Q: What stands out at this site on Auxin-binding protein, from a Gammaproteobacteria bacterium? The binder is a nanobody, and numbering runs sequentially along each chain.

Target: MFLMNPAAGDAAETSDGSTPVDSEQGLFKVSYRSSLEPIVINEMHEWVLHVSTPDGQAVDDASISIAGGMPAHNHGLPTNPQVTENLGNGSYRVEGLRFHMRGDWEIVIDISAGEQADRVRIAIRL

Starting nanobody: QVQLVETGGGLVQPGGSLKLSCAASGSISSFSYLGWYRQAPGKQRELVATMQNGVPGISEDSVKGRFTISRDNAKNTVYLQMNSLKPEDTAVYYCNAIGKGPRAKDYWGQGTQVTVSS

A model of the two together, with the target as the first chain:
Amino acid sequence: MFLMNPAAGDAAETSDGSTPVDSEQGLFKVSYRSSLEPIVINEMHEWVLHVSTPDGQAVDDASISIAGGMPAHNHGLPTNPQVTENLGNGSYRVEGLRFHMRGDWEIVIDISAGEQADRVRIAIRL
Amino acid sequence: QVQLVETGGGLVQPGGSLKLSCAASGSISSFSYLGWYRQAPGKQRELVATMQNGVPGISEDSVKGRFTISRDNAKNTVYLQMNSLKPEDTAVYYCNAIGKGPRAKDYWGQGTQVTVSS
């Protein structure tokens, strides 16, 4: 009898948002909370992003831009999500999230604070 | 507030054609995204065609080469030309529009029925 235990925590698993993701140069850590739990297609919603330094200090002065796409389909988001409110303590409200297709999405977040700039890529499987 | 009204559905034999219209109560040039979706009974709504920032696209392989999205800004109308129709194209077809900016609303029409049957 064969019993196969696949590895837990596959790299293809999408984030639930609560675990911070390191930016590509390591300058920031980013987590998010979606107003939809779970995220479903064709529903307009918002996220709250939390941005911190690697040592856990909140980043309150970030300029943040958001874009998204599906790498396999060369499609962007049907919307233009933007930060609409700085909530303080490293938190930012992003409005205008809407995924219009099932599949693997990538949300790209560019963060600029002071003279530092970096990028986070968040995978969303829908 | 924007209203979208679909027309042009109906009963058609396999191999036939239909052209759906989606009339908007406001200027369609104010939308960054226009889309046609369809929903067959017991199935989830699926994206068929998009026009994003003026660029048309077809989202479903099963309709590629048969369906074309277009618009007429003067009439504030988006079209879906459907050729070579098949029974599996039977569905309610919905128009969707999204305005510009992060606070834009997601607008849907009430749908128009397309039935492909001999």

A: A loop arginine, the target's Arg98, which meets the binder's Tyr37, Asn96, Ile98 and Asp106. All structures and changes in binding here are computed, not measured.

Q: The binder's Arg103, in CDR3, packs against the target's Glu95 and forms a salt bridge with it. What does R103S do?

A: It is predicted to be severely damaging, and no reliable pose emerges. Serine is short and neutral, so the loop as it stands probably misses the charge pair.

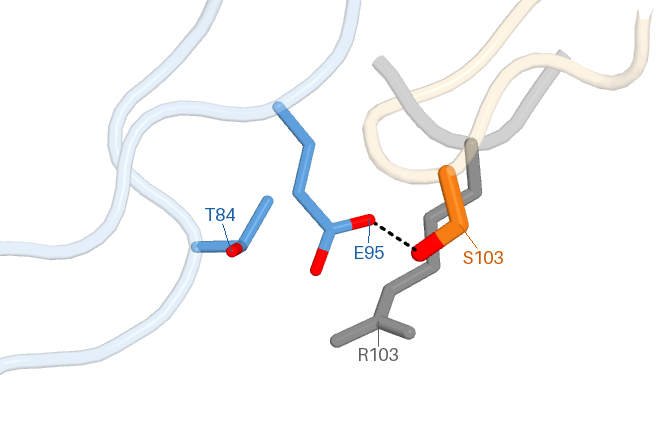
R103S near the target's Thr84 and Glu95, with the old side chain gray, the new one orange and target residues blue. These views use one predicted model apiece and draw its polar contacts as dashes; the text goes by what most predictions agree on, which may be fewer bonds.

Q: What about S32Y, K105N and D106F together? Ser32 grazes the target's Pro78, Lys105 has no lasting contact, and Asp106 lies against Met44 and Arg98, pairing with the arginine's charge.

A: The design ranks far worse and cannot be placed with confidence. Phenylalanine cannot form a salt bridge, which may explain it, though any of the three could contribute.

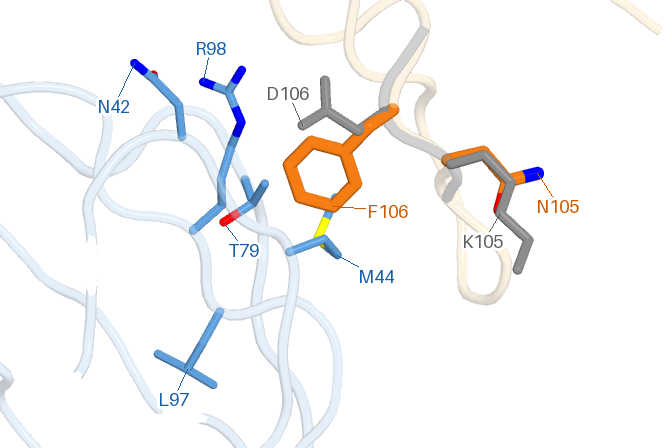
D106F and K105N, laid onto the parent's pose, near the target's Met44 and Arg98.

Q: Asn96 in CDR3 hydrogen-bonds to the target's Arg98. How does N96E fare?

A: It is a poorer predicted binder, with an uncertain pose. An acid beside arginine looks attractive, but glutamate is longer and may crowd a spot already served by the binder's Asp106.

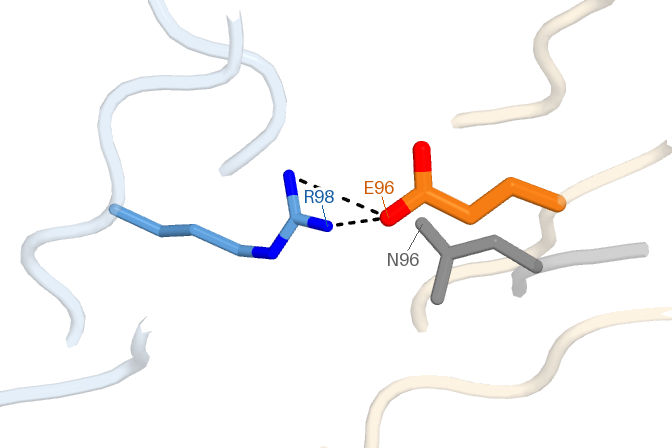
N96E beside the target's Arg98.

Q: And D106S alone, replacing the aspartate that touches the target's Met44 and bridges to Arg98?

A: It ranks far worse, without a dependable pose. Since nothing else changes, the salt bridge appears to be an important anchor.

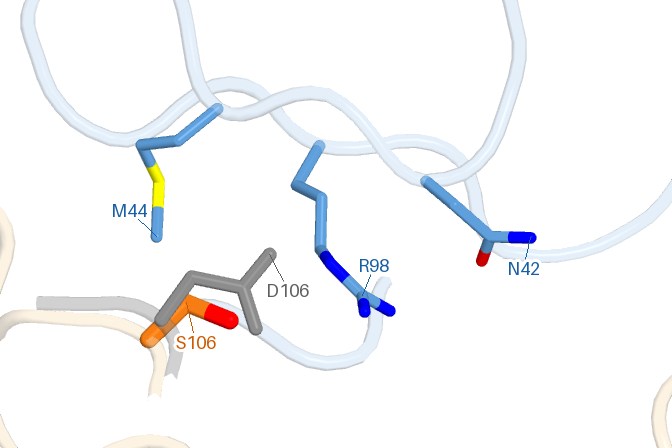
D106S, laid onto the parent's pose, near the target's Asn42, Met44 and Arg98.

Q: Thr50 in CDR2 only brushes the target's His100. What comes of T50N?

A: It is predicted to be advantageous, and this design becomes the parent sequence. Asn50 still only brushes His100, but the binder's Gln52 now packs against Pro78 and Ile58 against His100, while Tyr37 loses its hydrogen bond to Asn42. The benefit may be indirect, with CDR2 settling closer.

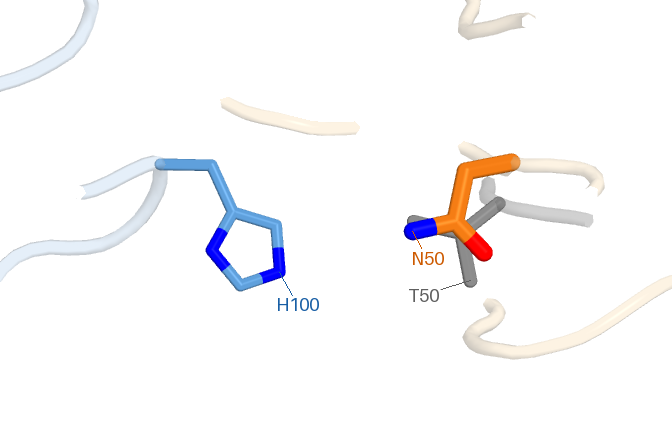
T50N beside the target's His100.

Q: What if N50K, P102Y and D106E are combined? Asn50 skims the target's His100, Pro102 rests on Gln82, Thr84 and Glu95 with a backbone hydrogen bond to Gly96, and Asp106 pairs with Arg98.

A: The result is a much poorer predicted binder, with no trustworthy pose. The acid is kept, but all three side chains grow, so crowding is plausible without singling one out.

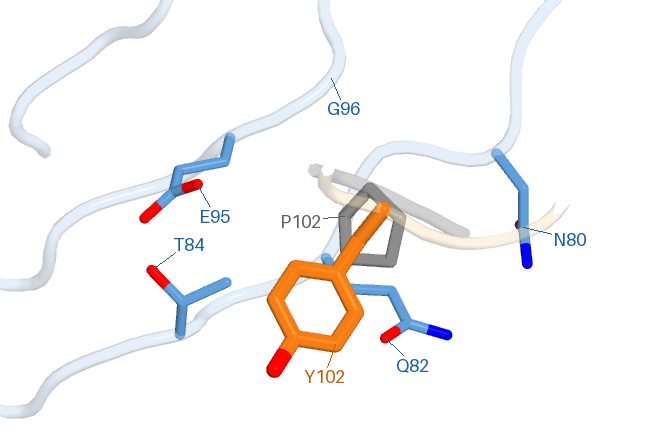
P102Y near the target's Gln82, Thr84, Glu95 and Gly96.

Q: How about Y33D, I58P and A104K? Tyr33 in CDR1 sits against the target's Pro78 and His100, Ile58 against His75 and His100, and Ala104 lightly touches Met44.

A: This combination ranks far worse, and its placement is unresolved. It strips out two packing side chains and puts a charge near a methionine, any of which might hurt.

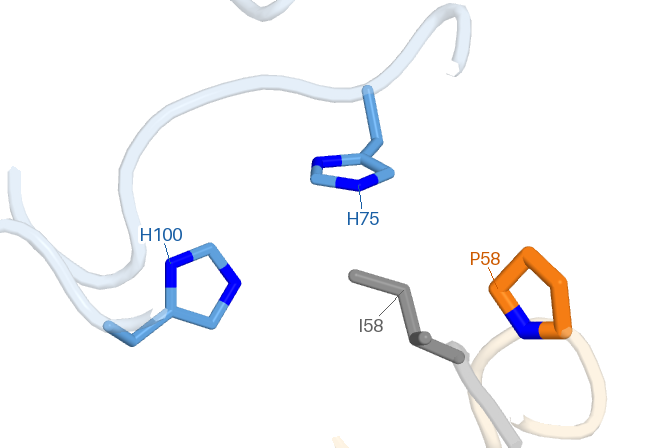
I58P, laid onto the parent's pose, near the target's His75 and His100.

Q: What does A104P do at that light contact between CDR3 and the target's Met44?

A: It ranks better and joins Asn50 in the parent sequence. Pro104 packs against Met44 and Gly96, and the binder's Ile98 gains packing on Pro78, although Pro102 loosens from Thr84 and Glu95 and loses its bond to Gly96. Proline's ring probably supplies nonpolar contact while stiffening the loop.

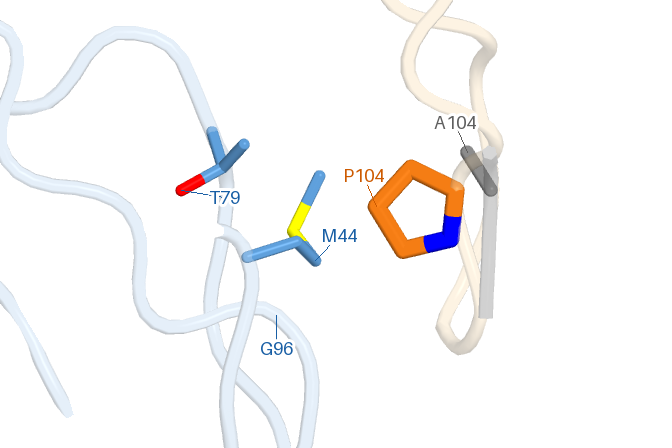
A104P near the target's Met44, Thr79 and Gly96.

Q: Arg103 now lies on the target's Thr84 as well as pairing with Glu95. How does R103S fare in this setting?

A: The design again ranks far worse. Ser103 does hydrogen-bond to Glu95, but in this version of the loop that apparently cannot replace the salt bridge and packing.

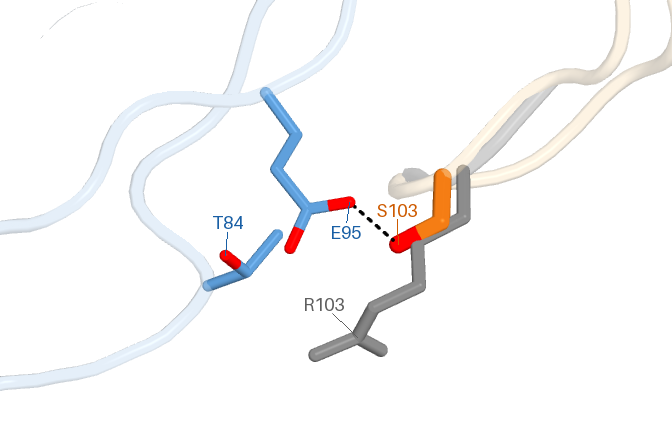
R103S near the target's Thr84 and Glu95.

Q: Gly101 in CDR3 hardly reaches the target's Gln82. What about G101V?

A: It is predicted to be highly damaging, leaving no credible pose. The contacts do not explain why; the loop may need a backbone shape that glycine allows and branched valine resists.

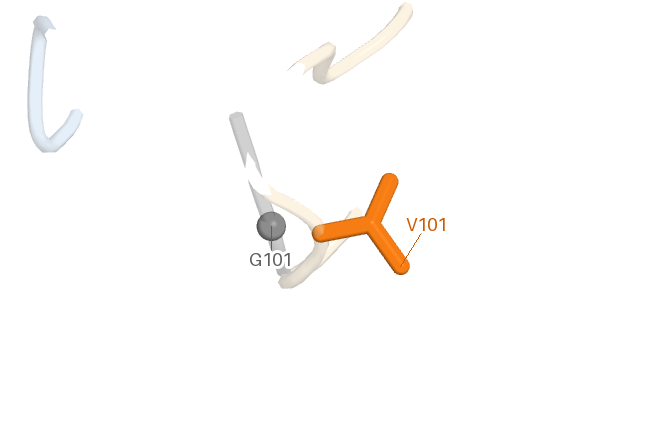
G101V, with no target residue close enough to be drawn.

Q: What does Y33R do where the tyrosine packs against the target's Pro78 and His100?

A: It gives a much poorer predicted binder. Arg33 touches Pro78 and Thr79 and bonds to Thr79's backbone, but leaves His100, and the pose shifts. Despite some new framework contacts, the binder's Gln44, Leu47 and Gln52 lose Arg102, Met101 and Leu77, respectively. A flexible, charged chain seems a poor substitute for a ring between two target rings.

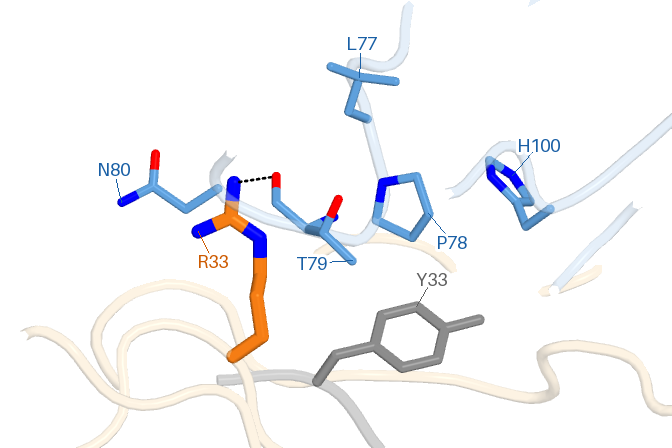
Y33R near the target's Pro78, Thr79 and His100.

Q: Gly57 in CDR2 makes no consistent contact with the target. And G57S?

A: It is predicted to be tolerated, ranking about level, and is not carried forward. Ser57 grazes His75, and the binder's Leu47 gains His100 while Ile58 loses His75, which looks like an even trade.

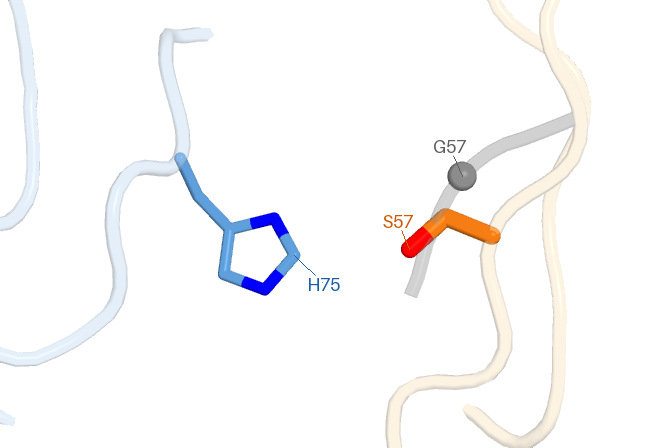
G57S beside the target's His75.

Q: Y33F removes the hydroxyl from the ring that rests on the target's Pro78 and His100. What follows?

A: It ranks worse. Phe33 keeps both contacts, the binder's Ser32 and Tyr37 gain hydrogen bonds to Pro78's backbone and Asn42, and Asp106 slips off Met44. The hydroxyl may help, though these contacts do not show how.

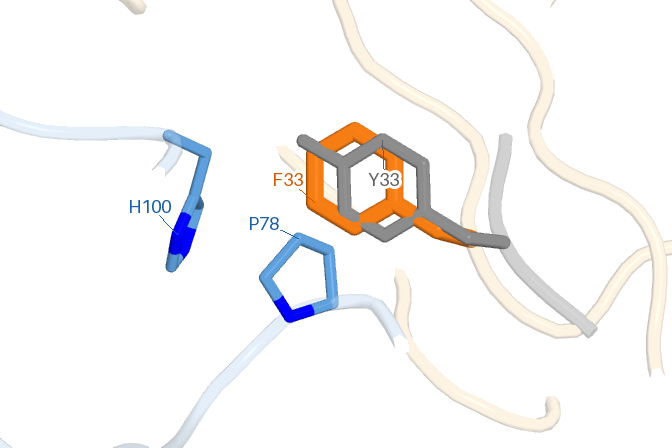
Y33F against the target's Pro78 and His100.

Q: What about I58N, R103G and P104L? Ile58 touches the target's His75, Arg103 lies on Thr84 and pairs with Glu95, and Pro104 covers Met44 and Gly96.

A: Together they are predicted to be very damaging, and the pose is unreliable. Losing the charge pair while freeing two adjacent backbone positions could unsettle CDR3, but the effects cannot be separated.

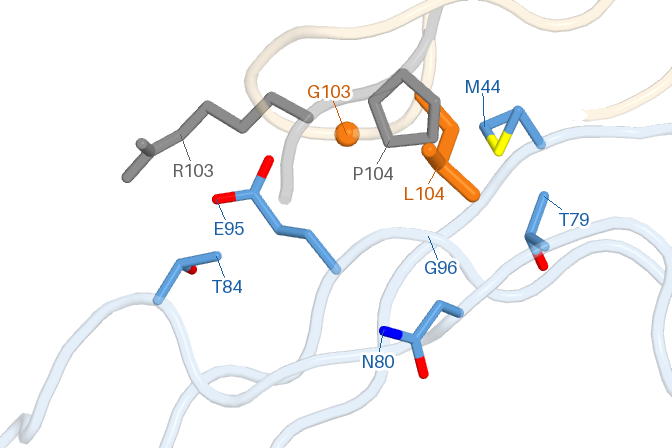
P104L and R103G, laid onto the parent's pose, near the target's Met44, Thr84, Glu95 and Gly96.

Q: Y33W puts a larger ring where tyrosine meets the target's Pro78 and His100. How does it rank?

A: Far worse. Trp33 touches the same two residues, and the binder's Tyr37 gains a hydrogen bond to Asn42, so the contacts leave the drop unexplained. The spot may suit tyrosine's particular size and polarity.

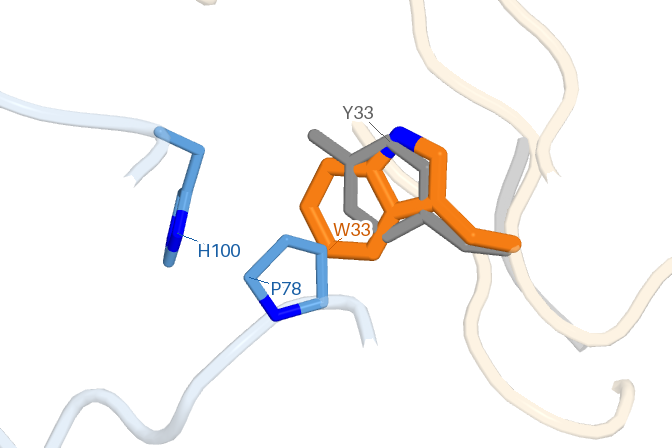
Y33W against the target's Pro78 and His100.

Q: And P104S, at the proline lying against the target's Met44 and Gly96?

A: That design is a far poorer predicted binder. Ser104 only skims Met44, consistent with this position benefiting from proline's packing and rigidity.

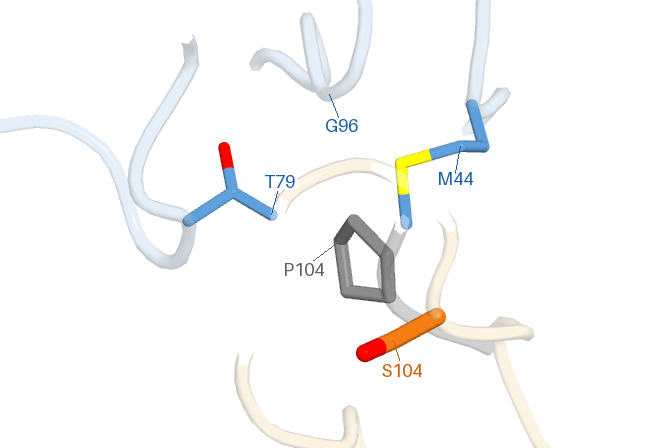
P104S near the target's Met44, Thr79 and Gly96.

Q: Consider N50L, P102M and R103K. Asn50 grazes the target's His100, Pro102 sits loosely by Gln82, Thr84, Glu95 and Gly96, and Arg103 contacts Thr84 and bridges to Glu95.

A: The design ranks much worse. Leu50 brushes His75 and His100, Met102 packs on Gln82, and Lys103 keeps the salt bridge but leaves Thr84. The binder's Pro104 trades Gly96 for Thr79, hinting at a reshaped loop. No single mutation can be blamed, but the charge pair alone appears insufficient.

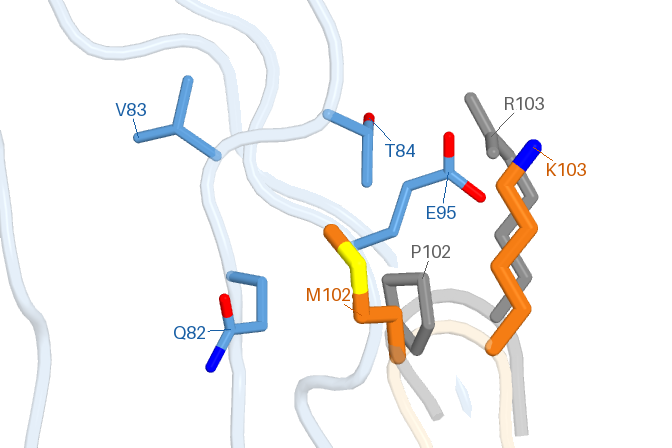
P102M and R103K near the target's Gln82, Thr84 and Glu95.

Q: What about S32N, K100P and R103S? Ser32 just reaches the target's Pro78, Lys100 has no stable contact, and Arg103 meets Thr84 and pairs with Glu95.

A: This is a better predicted binder, and it becomes the parent sequence. Neither Asn32 nor Pro100 holds a contact with the target, while Ser103 hydrogen-bonds to Glu95. Since R103S alone ranks far worse on the same parent, one or both companions must compensate. Pro100 may preshape CDR3 so that serine suffices, but no design isolates it.

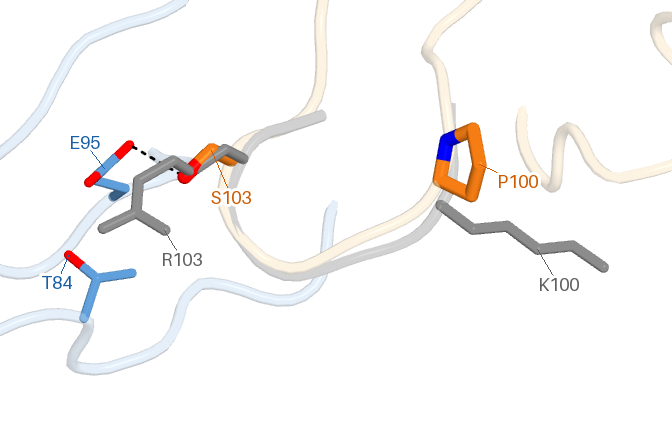
R103S and K100P near the target's Thr84 and Glu95.

Q: Which design is best overall?

A: That one, carrying S32N, T50N, K100P, R103S and A104P. It ranks far better than the start, with a confidently predicted interface.

Final nanobody: QVQLVETGGGLVQPGGSLKLSCAASGSISSFNYLGWYRQAPGKQRELVANMQNGVPGISEDSVKGRFTISRDNAKNTVYLQMNSLKPEDTAVYYCNAIGPGPSPKDYWGQGTQVTVSS

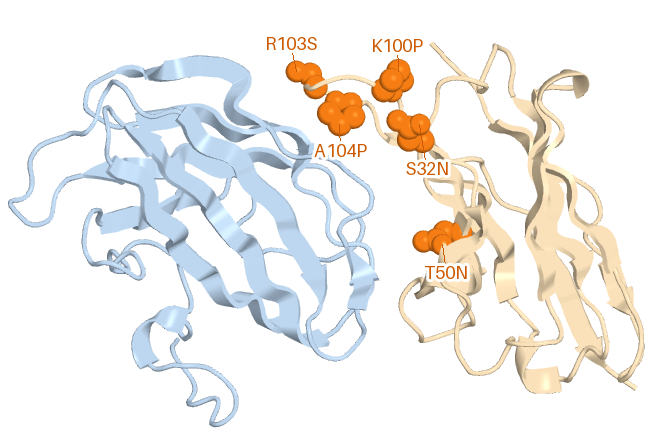
The final complex, with the target pale blue, the binder pale orange and side chains that differ from the start as orange spheres.

Q: What does this target want from a binder?

A: The predictions favor surrounding the target's Arg98 with the salt bridge from Asp106, hydrogen bonds from Asn96 and Tyr37, and packing from Ile98. They favor tyrosine at binder position 33 against Pro78 and His100, proline at 104 against Met44 and Gly96, and asparagine over threonine at 50. The target's Glu95 takes a polar partner at 103: arginine, or serine when Asn32 and Pro100 accompany it.

The binder's Gln44, Leu47, Gln52 and Trp108 complete the modelled interface at Arg102, Met101, Leu77 and Asn42, respectively, though none is varied. The predictions argue against removing the acid at 106, glutamate at 96, valine at 101, serine at 104, and replacing Tyr33, even with another aromatic residue.